# Reading a minibinder interface on a Hymenobacter DUF2384 protein

The target is a DUF2384 domain-containing protein from Hymenobacter, possibly just one domain of it.

Target sequence: MTPYAFVDVLGGPSVVGEPIASDLQLVDVIQRGLQRKALDHLARRSHLPLPVLAAAVDLSVRTLQRYTPAQRLRADATDRLVQLATLYAEGFDLFGEDKFRHWMESSIPALGGRKPVELINTTVGIRMLRDIIGRIEHGVFG

Its site combines a hydrophobic patch (Leu94, Phe95, Trp103, Ile136), a neighboring charged pair (Asp98, Lys99) and the C-terminal stretch from Glu137 to Phe141. A 65-residue minibinder faces it with its second and third helices.

Starting design: MLTKEELKKLLKKEFAKDYKNYPKLKKWGDETLEMFLKVAREPGDIEDVKKRMIRLHKKNLKRLQ

A model of the two together, with the target as the first chain:
């Protein structure tokens, strides 16, 4: 597993625009803001409907529709986008793309019967999902 | 061609000794298998789940020892 695998989910280095080789560099990227087109790449890879993706990054659909592909998202929206893309990179690695997309829409007993897609509008929800995926990969012992 | 139920039975038998020795491994294994089977839709998926479960079981067992 490569560090910062979310970059691929967001369209690769050409879309992210800067090499990311450290967490400090990632902070700089987030503070600058990623371009709207990075969100579009996640939309295509995840198959998330635009209203769901907009809610996940705390923007309205109307606001997103006003962006040009090159306009930068605000830092807090970028931070959520990076967290969500990280979740998808991890899920794609563990399940495969089609199976992870299906898992995101499935009622999960560990979530009280809720679907993962219902939880991605909060950072706590994204963290919970990443923890579930991590426990599968690393067991309850790590 | 394995069914989901046949795979559950197979892995329960294959992992029985390890699950007796490490109850936390059993809890993890049951939960993880259920998650993989939730998204398994084609016959080839069941074989993929089997391979993934065996690999992860060995990895987690090694960590316990």
């Amino acid at each position: 597993m490569t560090p910062y695998a979310f970059v691929d989910v967001l369209g690769g280095p050409s879309v992210v625009g800067e090499p990311i080789a450290s967490d400090l560099q990632l902070v700089d990227v987030i503070q600058r803001g990623l371009q709207r087109k990075a969100l579009d790449h996640l939309a295509r890879r995840s198959h998330l409907p635009l209203p769901v993706l907009a809610a996940a990054v705390d923007l309205s659909v109307r606001t997103l529709q006003r962006y040009t592909p090159a306009q930068r998202l605000r830092a807090d929206a970028t931070d959520r986008l990076v967290q969500l893309a990280t979740l998808y990179a991890e899920g794609f690695d563990l399940f495969g793309e089609d199976k992870f997309r299906h898992w995101m829409e499935s009622s999960i007993p560990a979530l009280g019967g809720r679907k993962p897609v219902e939880l991605i509008n909060t950072t706590v929800g994204i963290r919970m999902l990443r923890d579930i995926i991590g426990r599968i990969e690393h067991g309850v012992f790590g | 061609m394995l069914t989901k139920e046949e795979l559950k039975k197979l892995l329960k038998k294959e992992f029985a000794k390890d699950y007796k020795n490490y109850p936390k491994l059993k809890k993890w294994g049951d939960e993880t298998l259920e998650m993989f089977l939730k998204v398994a839709r084609e016959p080839g998926d069941i074989e993929d789940v089997k391979k993934r479960m065996i690999r992860l079981h060995k990895k987690n067992l090694k960590r316990l020892q």

All structures and binding effects here are computed, and none has been measured. Each mutant is made from the working design, the best so far, and replaces it only if predicted to be better. Mutated residues always belong to the binder.

## The hydrophobic patch and Lys99

Binder Met35 rests on target Ile132 and Ile136, and Phe36 on Leu94, Phe95 and Ile136. Binder Asp45 pairs with target Lys99, and Arg52 hydrogen-bonds to the Leu94 backbone. What follows from changing methionine 35 to leucine, phenylalanine 36 to alanine, aspartate 45 to glycine and arginine 52 to asparagine?

Result: The calculation disfavors this mutant and cannot place it reliably. Losing an aromatic ring and a salt bridge could both matter, but their effects cannot be separated.

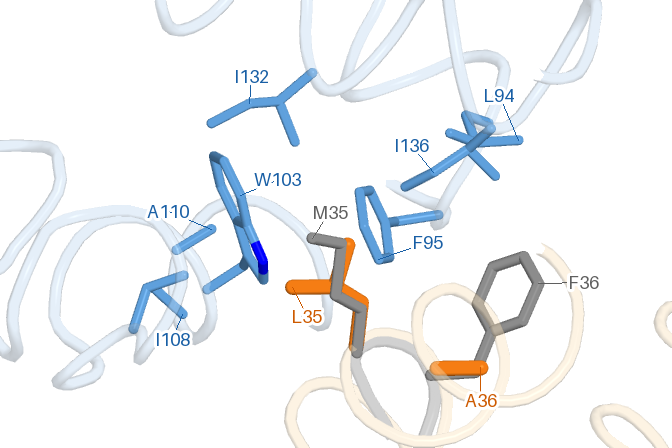
Methionine 35 to leucine and phenylalanine 36 to alanine, overlaid on the earlier pose near target Leu94, Phe95, Ile132 and Ile136, with old side chains gray, new ones orange and target residues blue. Each close-up shows one of several predicted models, with close polar atoms joined by dashes; the text counts only contacts that most of the models share.

What about phenylalanine 36 to aspartate alone, where the ring meets target Leu94, Phe95 and Ile136?

Result: The mutation is predicted to impair binding, and the pose becomes uncertain. A carboxylate is probably costly to bury among these nonpolar side chains.

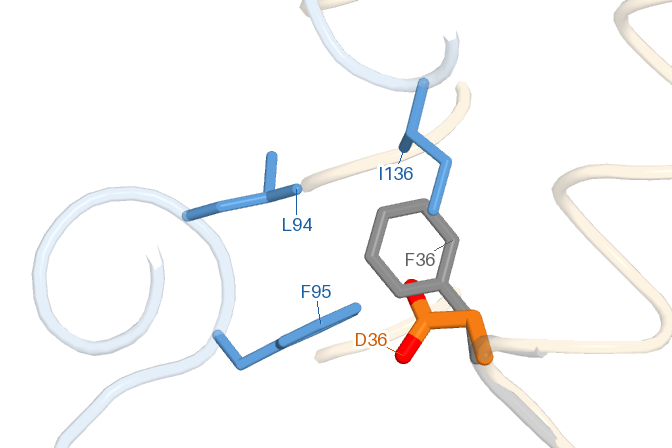
Phenylalanine 36 to aspartate, with target Leu94, Phe95 and Ile136.

Binder Asp45 forms a salt bridge with target Lys99. How does aspartate 45 to lysine fare?

Result: It is predicted to be harmful, and no dependable pose emerges. The reversal plausibly turns attraction to Lys99 into repulsion.

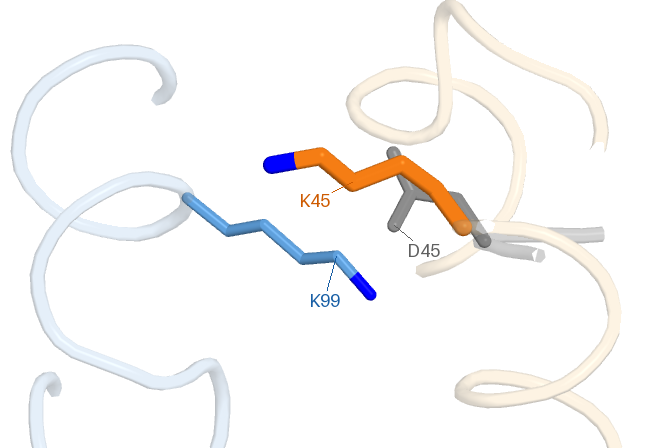
Aspartate 45 to lysine, with target Lys99.

Binder Arg52 hydrogen-bonds to the backbone of target Leu94. What does arginine 52 to methionine do?

Result: The mutation is predicted to be harmless but no improvement, so it is not kept. Met52 only grazes Leu94 and Phe95. Binder Met35 loses target Ile132 and Val39 loses Lys99, while binder Asp48 gains a salt bridge to Lys99 that may compensate.

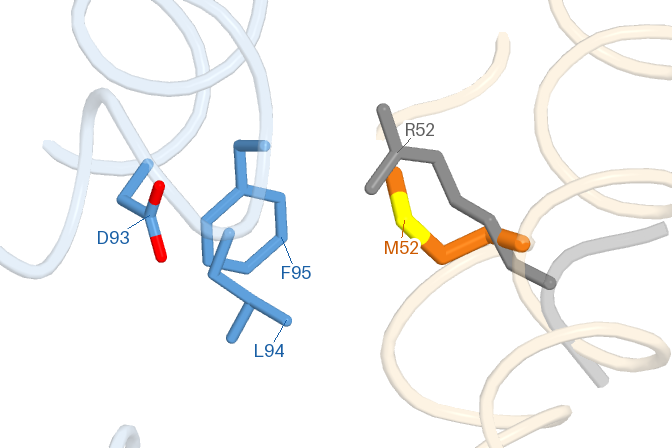
Arginine 52 to methionine, with target Asp93, Leu94 and Phe95.

Back at the ring lying against target Leu94, Phe95 and Ile136, what is the effect of phenylalanine 36 to asparagine?

Result: This mutant is disfavored by the calculation, with no trustworthy placement. Asparagine is neutral, so charge alone is unlikely to explain the aspartate result. The patch appears to want a large nonpolar partner.

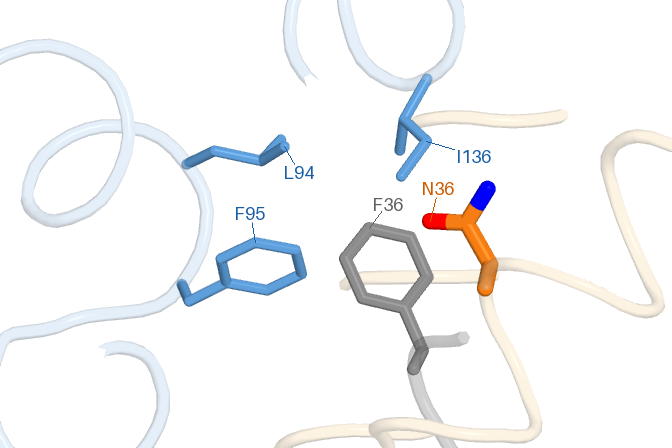
Phenylalanine 36 to asparagine, with target Leu94, Phe95 and Ile136.

Binder Leu56 only brushes target Ile136 and Glu137. What happens with leucine 56 to isoleucine?

Result: The swap is predicted to impair binding and leaves the pose unresolved. Such light contacts do not explain this, though isoleucine's branch near the backbone may fit the helix less well.

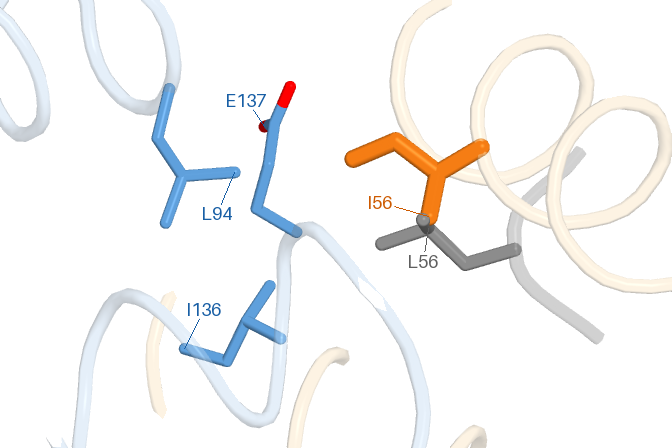
Leucine 56 to isoleucine, with target Leu94, Ile136 and Glu137.

Binder Ala16 has no regular partner, Thr32 touches target Ile136, Val39 nestles among Phe95, Lys99, His102 and Trp103, and Asn60 meets Phe141. What comes of alanine 16 to aspartate, threonine 32 to valine, valine 39 to isoleucine and asparagine 60 to glutamine?

Result: The calculation is roughly indifferent, and the mutant is set aside. Its pose is unreliable, so this is weak evidence that any one mutation is tolerated.

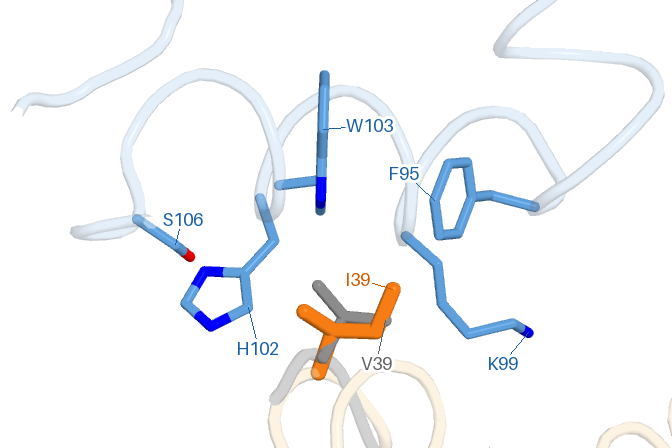
Valine 39 to isoleucine, with target Phe95, Lys99, His102, Trp103 and Ser106.

## Around the target's C-terminal stretch

Binder Leu25 lies against target Phe141. How does leucine 25 to asparagine compare?

Result: Predicted binding is essentially unchanged, and the starting design stays. Asn25 just skims target Val140, and binder Leu64 also loses Phe141, suggesting that these contacts contribute little.

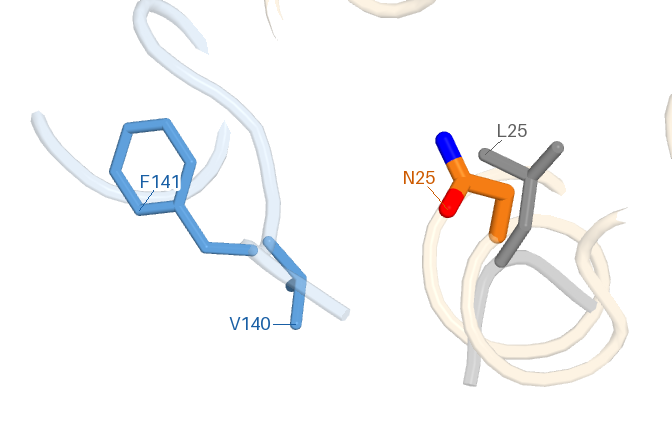
Leucine 25 to asparagine, with target Val140 and Phe141.

Binder Lys59 makes a salt bridge and a backbone hydrogen bond with target Glu137. What does lysine 59 to aspartate bring?

Result: It is predicted to improve binding, and this mutant becomes the working design. Asp59 has no lasting partner, but binder Leu25 gains target Val140, while binder Asn60 reaches Gly139 and hydrogen-bonds to the Val140 backbone. In this setting, the new contacts may outweigh the lost salt bridge.

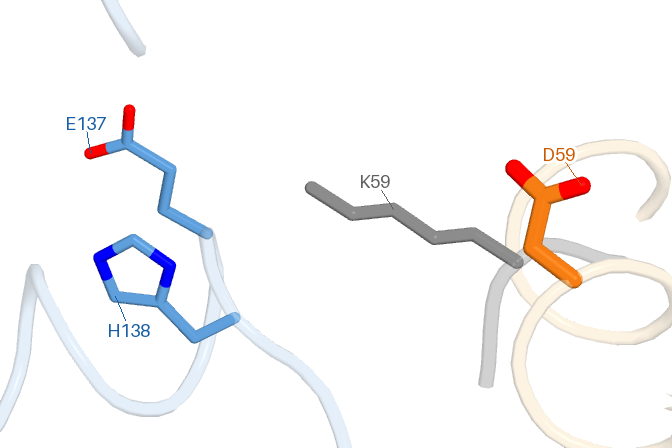
Lysine 59 to aspartate, with target Glu137 and His138.

Binder Leu25 now touches target Val140, Asn60 holds Gly139 and Val140, Val39 sits among Phe95, Lys99, His102 and Trp103, and Glu31 has no partner. What of leucine 25 to valine, glutamate 31 to aspartate, valine 39 to alanine and asparagine 60 to aspartate?

Result: The set is predicted to be very harmful, and its placement is uncertain. Alanine may underfill the pocket, and aspartate cannot donate asparagine's side-chain hydrogen bond, but neither cause is isolated.

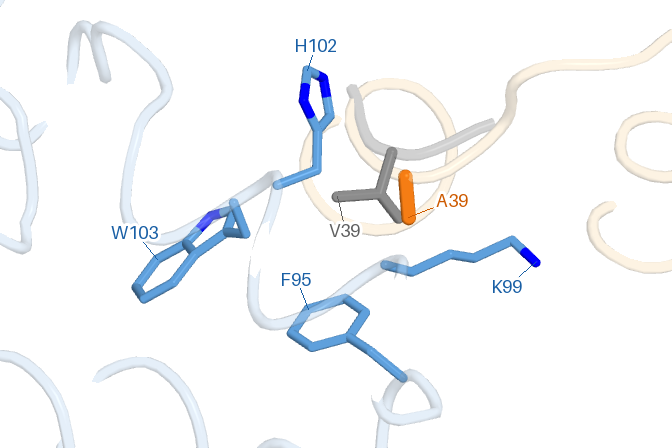
Valine 39 to alanine, overlaid on the earlier pose, with target Phe95, Lys99, His102 and Trp103.

Binder Asp45 pairs with target Lys99, while Arg52, Asn60 and Arg63 hydrogen-bond to the backbones of Leu94, Val140 and His138, respectively. How do aspartate 45 to histidine, arginine 52 to leucine, asparagine 60 to glutamine and arginine 63 to histidine fare together?

Result: The calculation strongly disfavors them and finds no convincing pose. Disturbing several polar links at once may leave too little to orient the third helix.

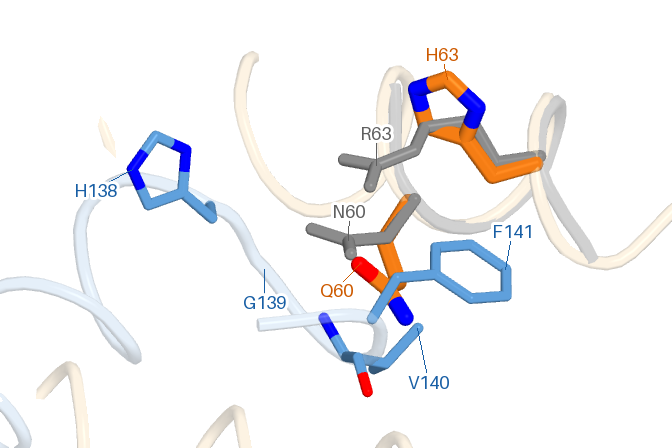
Asparagine 60 to glutamine and arginine 63 to histidine, overlaid on the earlier pose, with target His138 through Phe141.

Binder Asn60 touches target Gly139 and bonds to the Val140 backbone. What does asparagine 60 to glutamine do by itself?

Result: It is predicted to be helpful and joins the working design. Gln60 keeps both interactions, although binder Phe36 loses target Ile136. The contacts do not explain the gain, but glutamine generally suits helices better. The previous mutant's setback probably involved its other mutations.

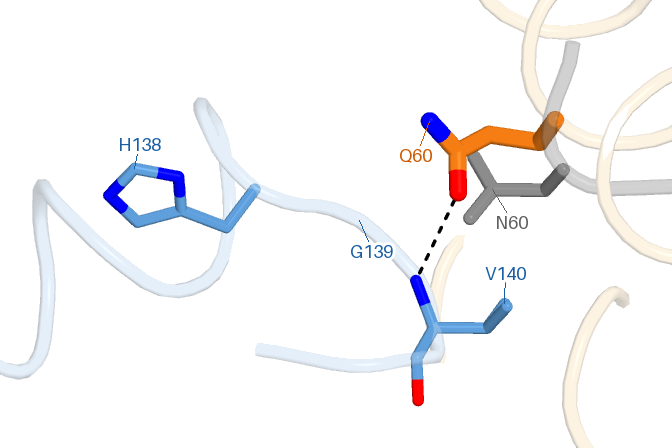
Asparagine 60 to glutamine, with target His138, Gly139 and Val140.

Binder Lys24 grazes target Val140, Asp45 pairs with Lys99, Arg52 bonds to and leans on Leu94, and Leu64 covers Val140 and Phe141. What follows from lysine 24 to threonine, aspartate 45 to glycine, arginine 52 to histidine and leucine 64 to isoleucine?

Result: Together they are predicted to impair binding severely, with no reliable pose. Every mutant that replaces Asp45 has been disfavored, which makes its loss a suspect, though not a proven cause here.

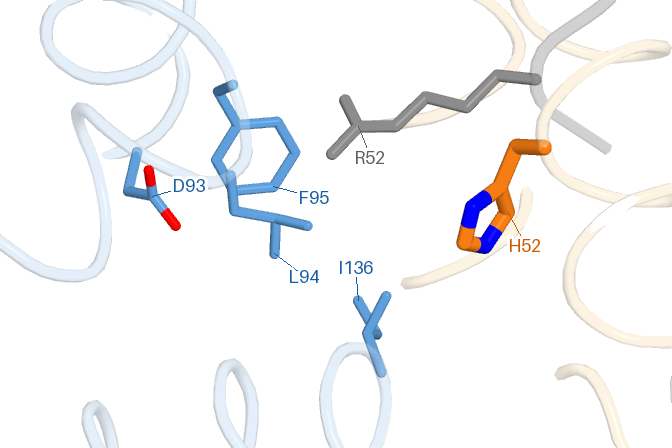
Arginine 52 to histidine, overlaid on the earlier pose, with target Asp93, Leu94, Phe95 and Ile136.

## The binder's loop and the interface margins

In the loop between the binder's second and third helices, Arg41 rests on target His102. What is the effect of arginine 41 to threonine?

Result: The mutation is predicted to be harmful. Thr41 hardly reaches Lys99 or His102. Binder Phe36 regains target Ile136, but binder Leu25, Met35 and Arg52 lose packing against Val140, Phe95 and Leu94, respectively. A long side chain here may help seat the whole binder.

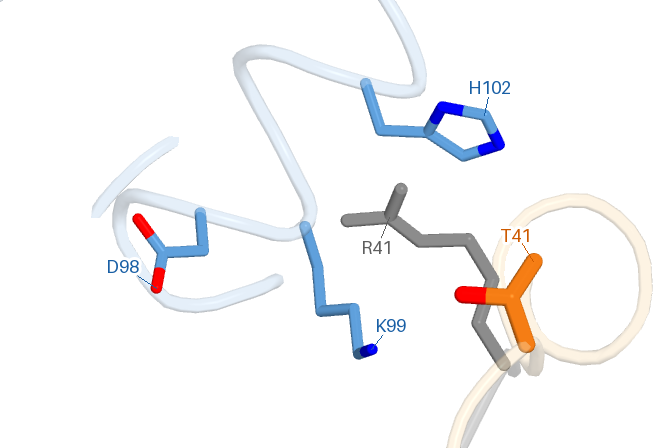
Arginine 41 to threonine, with target Asp98, Lys99 and His102.

Asn21, in the binder's first helix, makes no consistent contact with the target. How does asparagine 21 to lysine turn out?

Result: It is disfavored by the calculation. Lys21 also stays clear of the target, so contacts offer no explanation. An effect on the binder's own fold is possible.

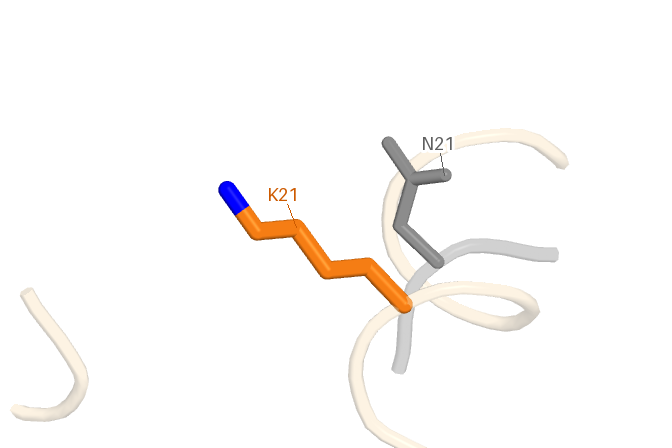
Asparagine 21 to lysine, with no target residue near enough to draw.

Binder Lys24 and Glu34 lightly touch target Val140 and Pro109, respectively, while Glu42 and Asp59 lack partners. What happens with lysine 24 to glutamate, glutamate 34 to lysine, glutamate 42 to lysine and aspartate 59 to lysine?

Result: The calculation strongly favors this mutant, which becomes the working design. The pose shifts: Glu24 meets target Phe141, Lys34 is free, Lys42 forms a salt bridge with Asp98, and Lys59 pairs with Glu137 and bonds to His138.

Binder Asp48 also pairs with target Lys99, although binder Asp45 comes close to the like-charged Asp98. Binder Trp28 gains target Phe141 but loses Gly139 and its bond to Arg135, and binder Leu25 leaves Val140. Better charge matching is a likely reason, with no single mutation isolated. Since removing Lys59 helps in the earlier design, its value may depend on the pose.

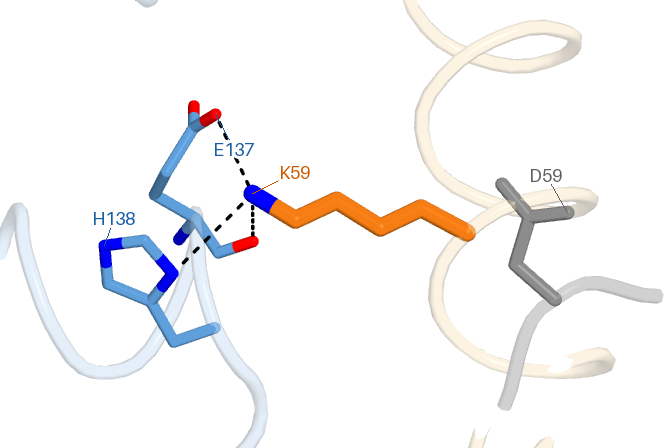
Aspartate 59 to lysine, with target Glu137 and His138.

Binder Arg41 now forms a salt bridge with target Asp98 as well as touching His102. What does arginine 41 to isoleucine do?

Result: It is predicted to impair binding. Ile41 retains His102 but gives up the salt bridge, and easing the close approach of binder Asp45 to target Asp98 does not make up for it. As with threonine, a short, neutral side chain seems a poor substitute.

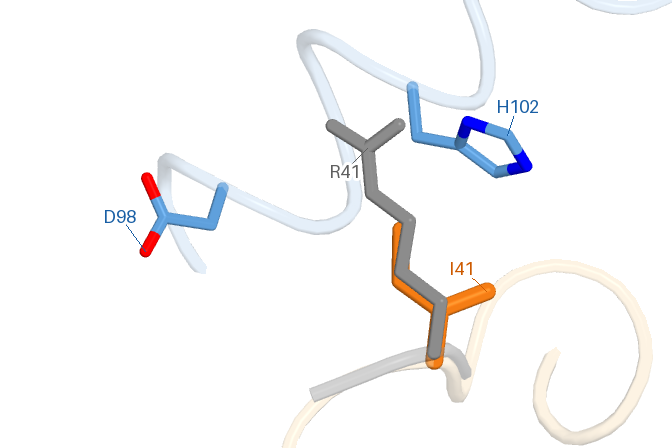
Arginine 41 to isoleucine, with target Asp98 and His102.

Binder Thr32 sits against target Ile136, while Ile46, Lys51 and Ile54 make no lasting target contact. What comes of threonine 32 to valine, isoleucine 46 to valine, lysine 51 to glutamate and isoleucine 54 to aspartate?

Result: The set is predicted to be helpful and is carried forward. Val32 keeps Ile136, the other three remain off the interface, and binder Trp28 regains target Gly139. Replacing a hydroxyl with a methyl should suit Ile136, but the credit belongs to the group.

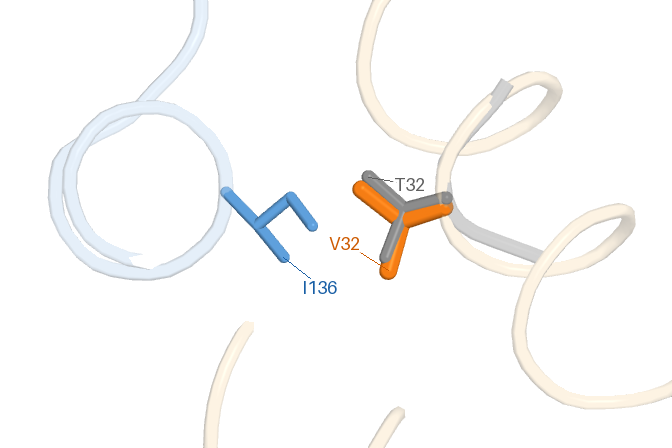
Threonine 32 to valine, with target Ile136.

Binder Glu24 now lacks a steady partner, Asp48 pairs with target Lys99, Leu56 touches Leu94, and Arg63 lies on His138. How do glutamate 24 to aspartate, aspartate 48 to proline, leucine 56 to phenylalanine and arginine 63 to lysine fare?

Result: They are strongly disfavored by the calculation, and the pose is in doubt. Proline removes a salt bridge and may distort the third helix, while phenylalanine may crowd Leu94. Either could contribute.

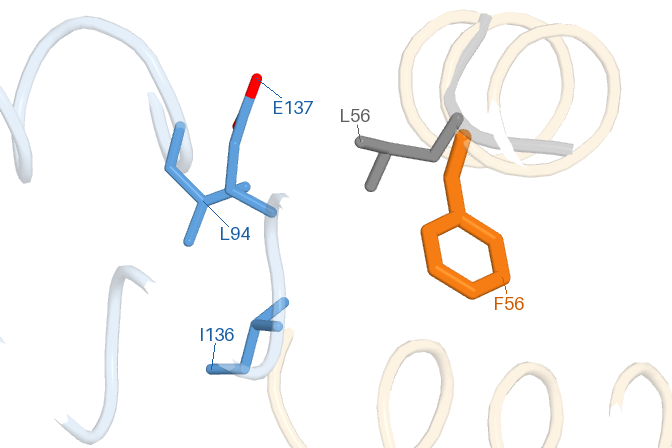
Leucine 56 to phenylalanine, overlaid on the earlier pose, with target Leu94, Ile136 and Glu137.

## What the target wants from a binder

The best design is the mutant that adds Val32, Val46, Glu51 and Asp54. It also carries Glu24, Lys34, Lys42 and Gln60, with Lys59 restored. It is predicted to bind far better than the starting design, and its interface is modelled with confidence.

Final design: MLTKEELKKLLKKEFAKDYKNYPELKKWGDEVLKMFLKVARKPGDVEDVKERMDRLHKKQLKRLQ

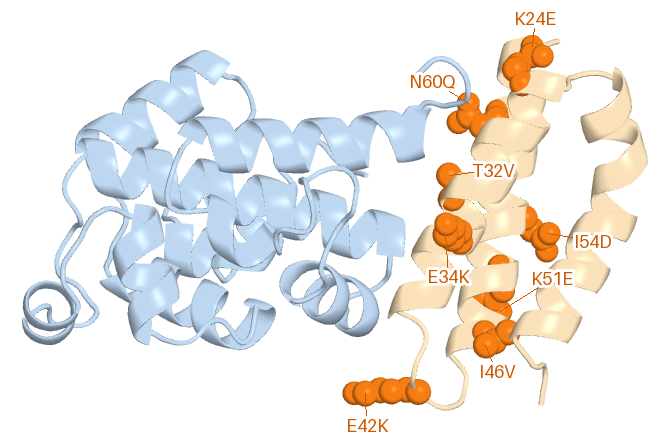
The final complex, with the target pale blue, the binder pale orange and side chains that differ from the start as orange spheres.

The predictions favor a nonpolar face on the binder's second helix. Phe36, the best supported by single mutations, covers target Leu94 and Phe95. Binder Val32 and Met35 meet target Ile136, and Val39 fills the pocket by Phe95 and Trp103. Binder Trp28, never mutated, lies over target Gly139 and Val140, and Leu56 from the third helix adds to the cover on Leu94.

Around this core, they favor matched charges: binder Arg41 and Lys42 near target His102 and Asp98, and binder Asp45 and Asp48 near target Lys99. Binder Gln60 and Arg63 hold the target's C-terminal stretch, where pairing Lys59 with Glu137 appears to depend on context. Binder Arg52 bonds to the target backbone from Asp93 to Phe95, although methionine is tolerated there in the starting design.

The predictions argue against small polar residues at binder position 36, lysine at 45 or 21, short neutral side chains at 41, and isoleucine at 56.